Client: An arginine stands out at this site, sitting on a helix beside a group of hydrophobic strand residues. The target is pyruvate kinase from Clostridiaceae, possibly just one domain of it, and my binder is a nanobody.

The target sequence: MIFIKAVIDRFEDEFAVCEKQDRKIINILRKRIPQNAKEGTVLNFNDDGSITINFEETIKRKREIEEIMKDLFT

The starting nanobody: QVKLEESGGGLVQAGGSLRLSCAASGSTFSLMDMGWFRQAPGKEREFVADILLKGDTTYYADSVKGRFTIYRDNYKNTVYLQMNSLKPEDTAVYYCNALDMRTLVEYWGQGTQVTVSS

A model of the two together, with the target as the first chain:
Amino acid sequence: MIFIKAVIDRFEDEFAVCEKQDRKIINILRKRIPQNAKEGTVLNFNDDGSITINFEETIKRKREIEEIMKDLFT
Amino acid sequence: QVKLEESGGGLVQAGGSLRLSCAASGSTFSLMDMGWFRQAPGKEREFVADILLKGDTTYYADSVKGRFTIYRDNYKNTVYLQMNSLKPEDTAVYYCNALDMRTLVEYWGQGTQVTVSS
Repeated sequence: MIFIKAVIDRFEDEFAVCEKQDRKIINILRKRIPQNAKEGTVLNFNDDGSITINFEETIKRKREIEEIMKDLFT
Repeated sequence: QVKLEESGGGLVQAGGSLRLSCAASGSTFSLMDMGWFRQAPGKEREFVADILLKGDTTYYADSVKGRFTIYRDNYKNTVYLQMNSLKPEDTAVYYCNALDMRTLVEYWGQGTQVTVSS
């Protein structure tokens, strides 16, 4: 079960700076997140304590950004 | 709201052992991932060990793997770091860290000094 989701906005030193669904900013230690996570990756914070990549939401967010950029060109 | 209190630091000779303790008060310890970090003078804070809220999954920095053991007692709301085969490069202030998995609020202790003499 997923407690909460957040998207990685950027990395600063030992932290991933993330945005929760309520738009609040949090810092998560890089060592606590999957090594293949990057800016724009959506993370699940699970009820077993694990932090995992939400691939479906990551792809959905990427597509939404691409649609916005397409509108700016037309 | 949540307070983390470390203890167990001190001076020890190389090859010796110490056990650090971190007692949590004021919140739901069973919903927290707990960890230990350390910082030597003039260096960046580095990860040492992490234990997930269920207590069966642990992670270690390569530099301490095989020498340090993290474990937790959810009844006592306490996380421990057993440090064996200590080396002078383990000298640092050790910080307890907690991440509340429902709120993503992070808590830090005040730190405890560990000094390993050669």

Consultant: That arginine is target R32, numbering each chain sequentially, with no antibody scheme. Every structure and outcome here is computed, not measured, with effects drawn from comparing predicted interfaces.

Client: The first step is L53Q in the binder's CDR2, where the leucine rests against the target loop of D47, D48 and G49. Is it worth pursuing for binding?

Consultant: No, it is predicted to bind far worse than the start, with no reliable placement on the target. In this arrangement, the binder may depend on the leucine to brace that loop.

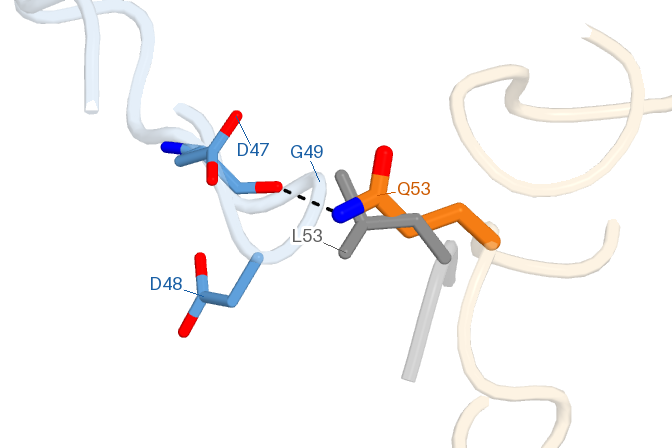
L53Q beside target D47, D48 and G49, with the old side chain gray, the new one orange and target residues blue. Only one of the repeated predictions is pictured each time, with dashes for its possible hydrogen bonds; the text counts only contacts that most of the models share.

Client: Binder E106, in CDR3, lies against target L29. Would E106Q be a gain or a loss?

Consultant: A predicted gain, and it becomes the running best. Q106 hydrogen-bonds to the backbone of target N27. An amide can donate a hydrogen bond where a carboxylate cannot, and shedding a charge beside a leucine probably helps too.

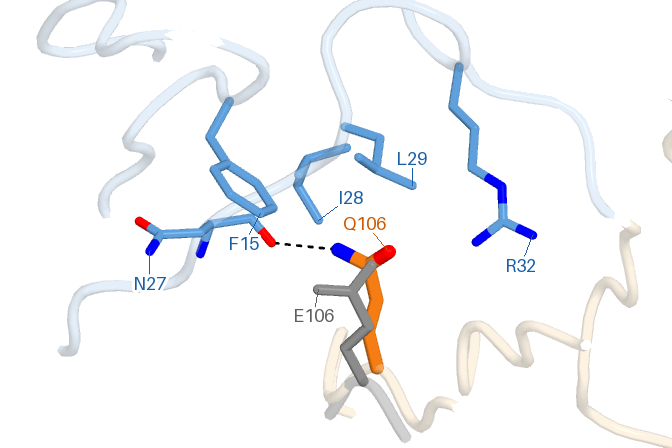
E106Q with target F15, N27, I28, L29 and R32.

Client: Next come G35S and L52D together. Binder G35, in CDR1, grazes target R32, while L52, in CDR2, sits on target G49 and S50. Is the pair expected to enhance or reduce affinity?

Consultant: To reduce it sharply, and no convincing complex emerges. Serine might crowd the arginine, or aspartate might sit poorly near the acidic loop, but I can't separate the two swaps.

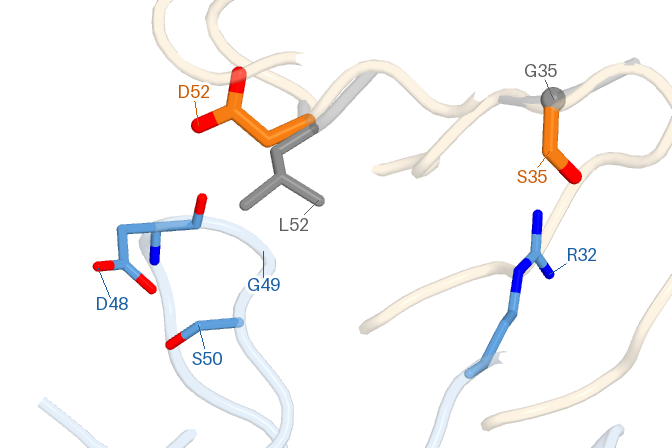
G35S and L52D laid onto the earlier pose, with target R32, D48, G49 and S50.

Client: Now D33E with L53N. Binder D33, in CDR1, touches target G49, and L53 still lies along target D47 to G49. My colleague thinks this variant binds more poorly than the running best. Is that true?

Consultant: Yes, the prediction is much poorer, and the binding position is uncertain. Losing the leucine's loop contact may again be costly, though the longer acid at 33 could contribute.

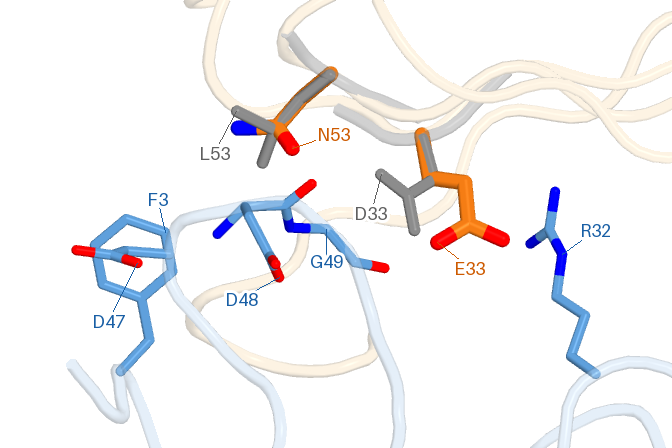
D33E and L53N laid onto the earlier pose, with target F3, R32 and D47 to G49.

Client: What about L52E with M101F? Binder L52 contacts target G49 and S50, and M101, in CDR3, contacts target F3, F45 and G49. Is that worth pursuing?

Consultant: Yes, it is predicted to bind better, so both swaps join E106Q in the running best. E52 lies against target R32 and forms a salt bridge with it, while F101 nestles among target R32, F45, G49 and I51.

The whole binder shifts. Its D33 leaves target G49 for a salt bridge with R32, and its D50 loses its bridge to that arginine. In the framework, F37 moves from target L29 to F15, and binder F47 picks up L29. Glutamate's reach and the ring's broad hydrophobic face plausibly both suit the site, but neither swap can take the credit alone.

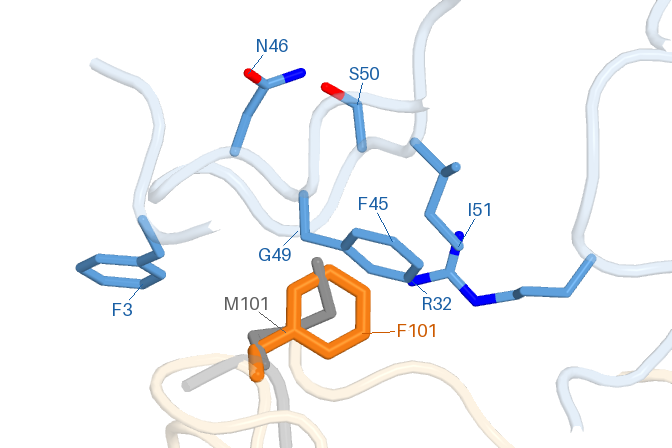
M101F among target F3, R32, F45, G49 and I51.

Client: With binder F101 now against target R32, F45, G49 and I51, would F101R be a gain or a loss?

Consultant: A large predicted loss, leaving no dependable pose. A positive charge is probably unwelcome among hydrophobic side chains and next to the target's own arginine.

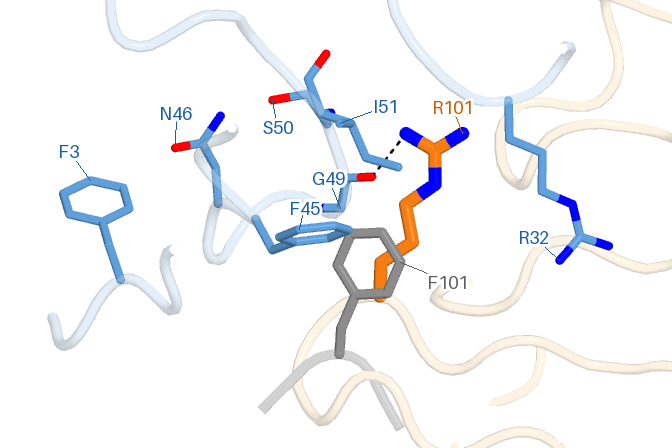
F101R with target R32, F45, G49 and I51.

Client: The next step pairs E52D, at the binder's salt bridge to target R32, with F101N, at the ring contacting target F45 and I51. Should I expect higher or lower affinity?

Consultant: Expect much lower; the binder cannot be placed with confidence. Aspartate keeps the charge but may fall short of the arginine, and asparagine offers little hydrophobic surface. Either could be responsible.

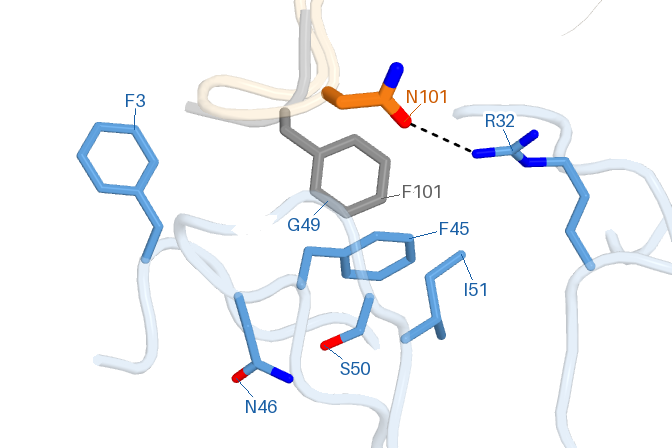
F101N, one swap of the pair, with target R32, F45, G49 and I51.

Client: At those same two contacts, take E52L with F101N. My colleague suspects weaker binding than the running best. What is your opinion?

Consultant: The prediction sides with your colleague, by a wide margin, and the docking is again unresolved. Restoring leucine removes an acid that pairs with target R32. Both double swaps share F101N, which makes it a suspect, though neither isolates it.

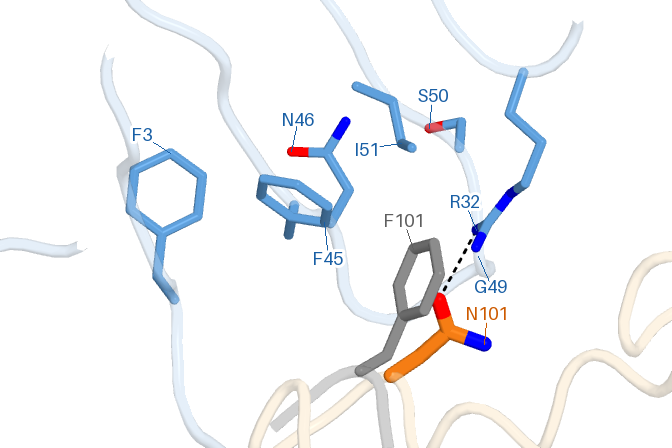
F101N shown against target F3, R32, F45 and I51.

Client: Binder R102, in CDR3, leans on target F3. Is R102A worth pursuing?

Consultant: No, it is modelled as binding worse. Alanine only brushes target F3 and I4, although binder L104 gains a backbone hydrogen bond to target K20. The long arginine probably covers the aromatic ring in a way a methyl group cannot.

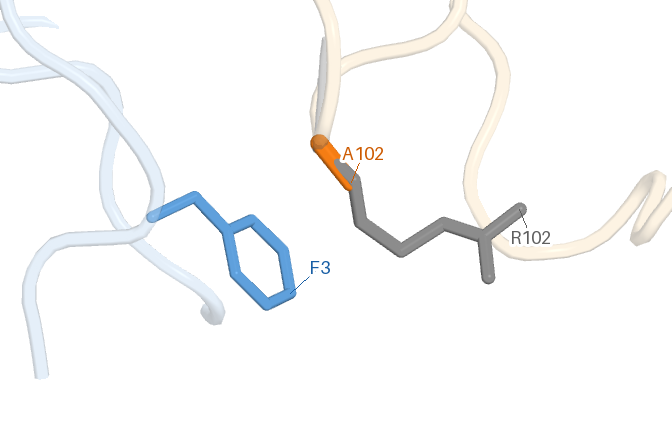
R102A beside target F3.

Client: And would R102L, at that same contact with target F3, be a gain or a loss?

Consultant: A large computed loss, so the arginine stays. Leucine still rests on target F3, and the same L104 hydrogen bond appears, so the contacts don't explain the drop. Arginine's charge or flat guanidinium group may supply something that hydrophobic bulk lacks.

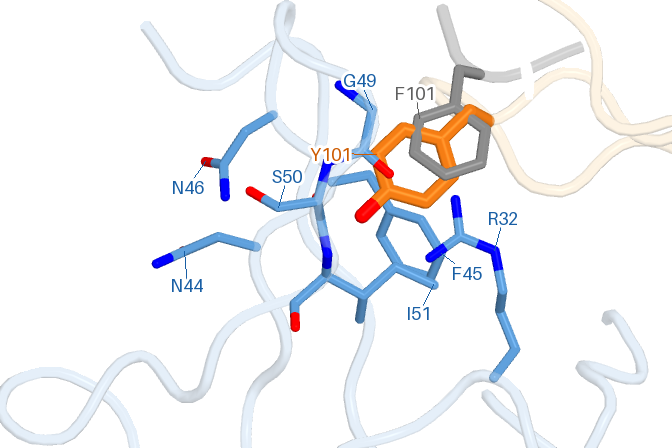
F101Y laid onto the earlier pose, with target R32, N44, F45, G49 and I51.

Client: Does R102L directly follow R102A?

Consultant: One step falls between them, made from the same running best. It is F101Y, which adds a hydroxyl to the binder ring lying against target R32, F45, G49 and I51. It is expected to reduce affinity greatly, with no trustworthy pose. The hydroxyl may lack either room or a hydrogen-bond partner there.

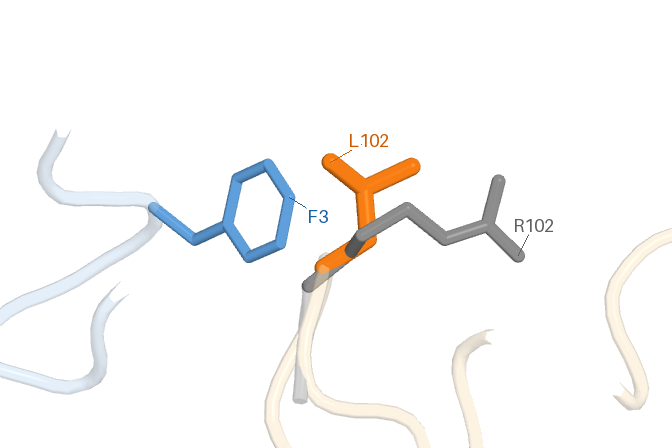
R102L beside target F3.

Client: Binder Y59, in CDR2, spans target L29, K31 and R32. My colleague thinks Y59D binds more poorly than the running best. Do you agree?

Consultant: Yes, it is predicted to be weaker. D59 keeps contact with target K31 and forms a salt bridge there, but gives up L29 and R32, and binder Q106 loses its contact with target I26. One new charge pair apparently cannot repay the tyrosine's broad coverage.

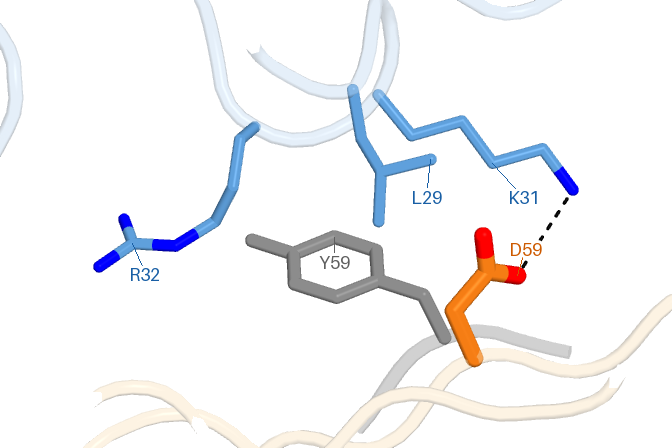
Y59D with target L29, K31 and R32.

Client: L53Q comes up again, now on a design where the binder's leucine rests only on target G49. Is it worth pursuing here?

Consultant: Yes, here it is predicted to bind better, and it enters the running best. Q53 just skims target G49, binder L104 gains the backbone hydrogen bond to target K20, and binder F101 no longer presses on target R32.

Since the shift, the leucine covers less of the loop, so a polar replacement probably costs less. The gain itself is harder to explain, because that hydrogen bond also appears in both unsuccessful swaps at 102. A swap's value can reverse when its surroundings change.

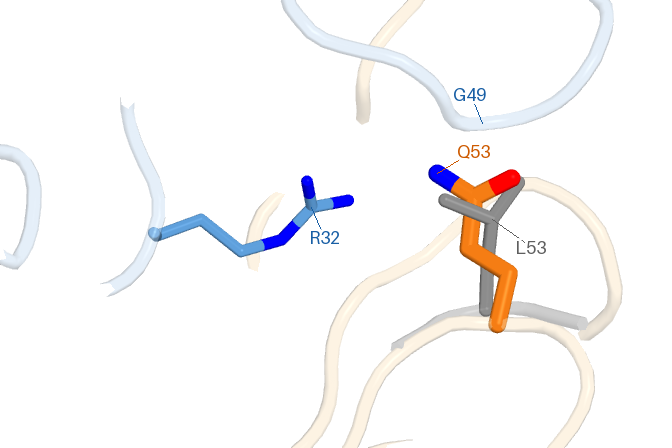
L53Q with target R32 and G49.

Client: Binder F101 now contacts target F45, G49 and I51. Is F101T a gain or a loss?

Consultant: A heavy predicted loss, without a well-defined complex. Threonine is short and branches close to the backbone, so it likely cannot reach across the patch the ring covers.

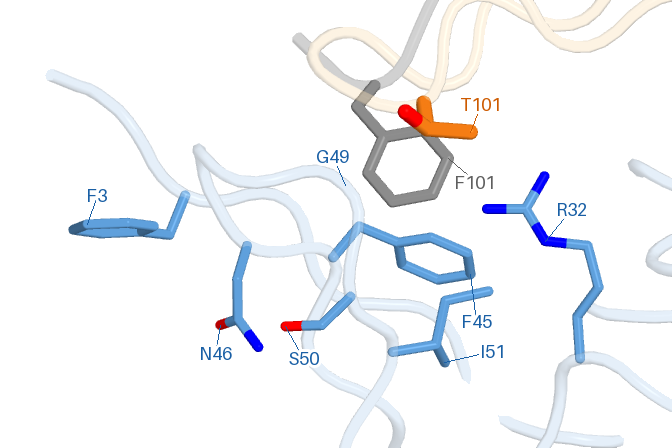
F101T with target F3, F45, G49 and I51.

Client: What of F101N by itself, replacing that same ring? Is it expected to enhance or reduce affinity?

Consultant: To reduce it severely, with the binder's position left in doubt. E52 is intact this time, so asparagine alone is enough to do the damage in this design. A small polar amide seems a poor partner for target F45 and I51.

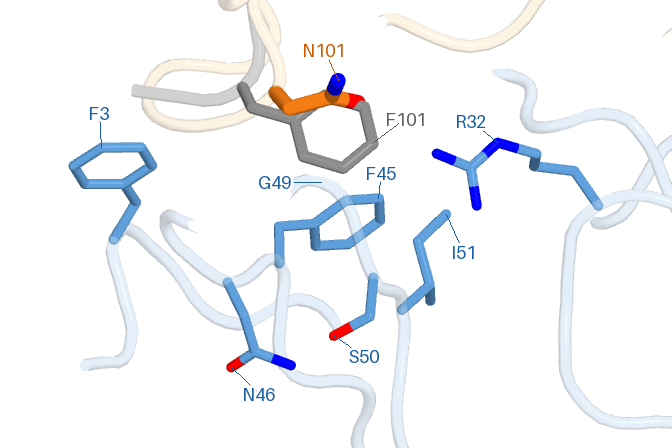
F101N laid onto the earlier pose, with target F45, G49 and I51.

Client: F101L puts an aliphatic side chain where the ring meets target F45 and I51. Is my colleague correct to expect poorer binding?

Consultant: Yes, far poorer in the prediction, and no credible arrangement results. Hydrophobicity alone appears insufficient. The size and flatness of phenylalanine probably matter as well.

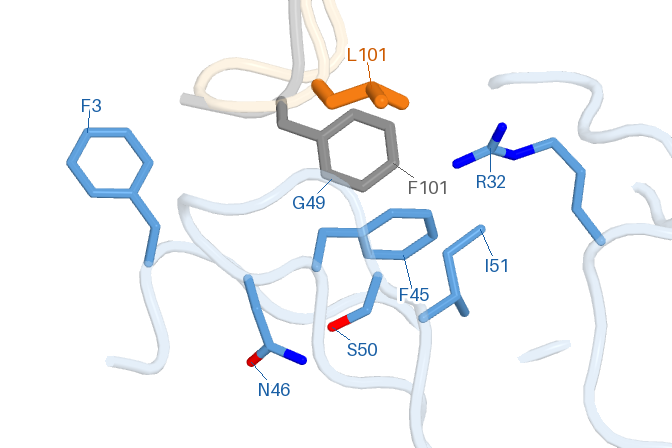
F101L with target F3, F45, G49 and I51.

Client: Is F101E, an acid in place of the ring on that patch, worth pursuing?

Consultant: No, its predicted binding is far worse, and its placement is unreliable. Although target R32 is nearby, any attraction is probably outweighed by losing the ring and pushing a carboxylate against nonpolar side chains.

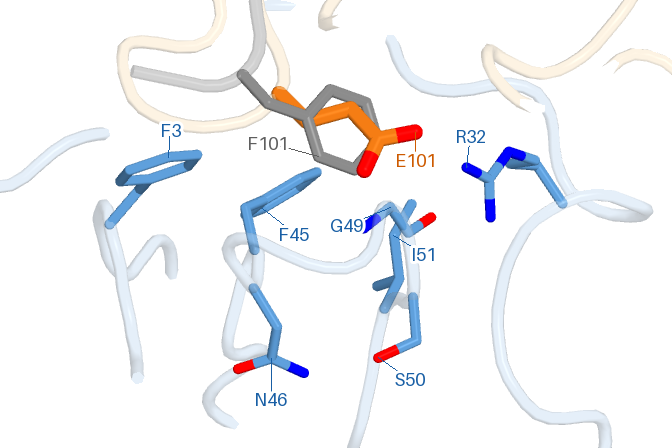
F101E laid onto the earlier pose, with target R32, F45, G49 and I51.

Client: Binder D33 forms a salt bridge with target R32. Would D33W be a gain or a loss?

Consultant: A large predicted loss, with no clear way of docking. Tryptophan removes one of the arginine's two acidic partners, and its bulk may not fit there.

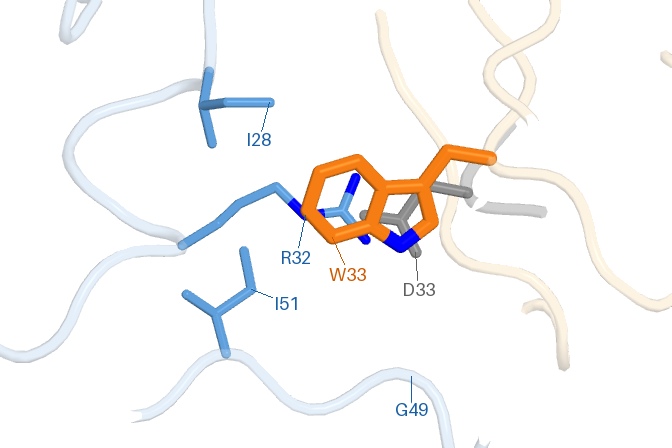
D33W with target I28, R32, G49 and I51.

Client: Which design comes out best overall?

Consultant: The one carrying L52E, L53Q, M101F and E106Q. It is predicted to bind far better than the start, though confidence in its modelled interface is only moderate.

Its sequence: QVKLEESGGGLVQAGGSLRLSCAASGSTFSLMDMGWFRQAPGKEREFVADIEQKGDTTYYADSVKGRFTIYRDNYKNTVYLQMNSLKPEDTAVYYCNALDFRTLVQYWGQGTQVTVSS

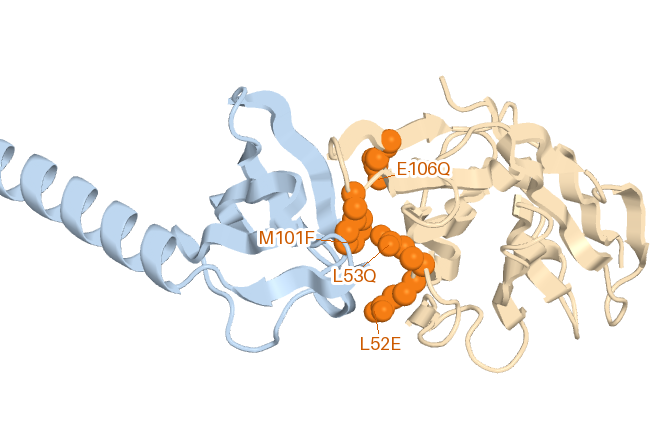
The whole final complex, with the target pale blue, the binder pale orange and side chains that differ from the start as orange spheres.

Client: So what does this target want from a binder?

Consultant: The predictions favor two acids around target R32, supplied by binder D33 and E52, and phenylalanine at binder 101 against target F45, G49 and I51. They also favor tyrosine at 59 across target L29, K31 and R32, arginine at 102 on target F3, and neutral glutamine at 106, which ends up against target I26. Glutamine at 53 is favored only in the shifted arrangement.

Binder T103 and L104 add backbone hydrogen bonds to target K20, and framework F37 and F47 cover target F15 and L29, although no swap tests them.

The predictions argue against putting anything smaller, polar or charged at 101, or even tyrosine. They also disfavor tryptophan at 33, alanine or leucine at 102, and trading the broad contact of Y59 for a single salt bridge.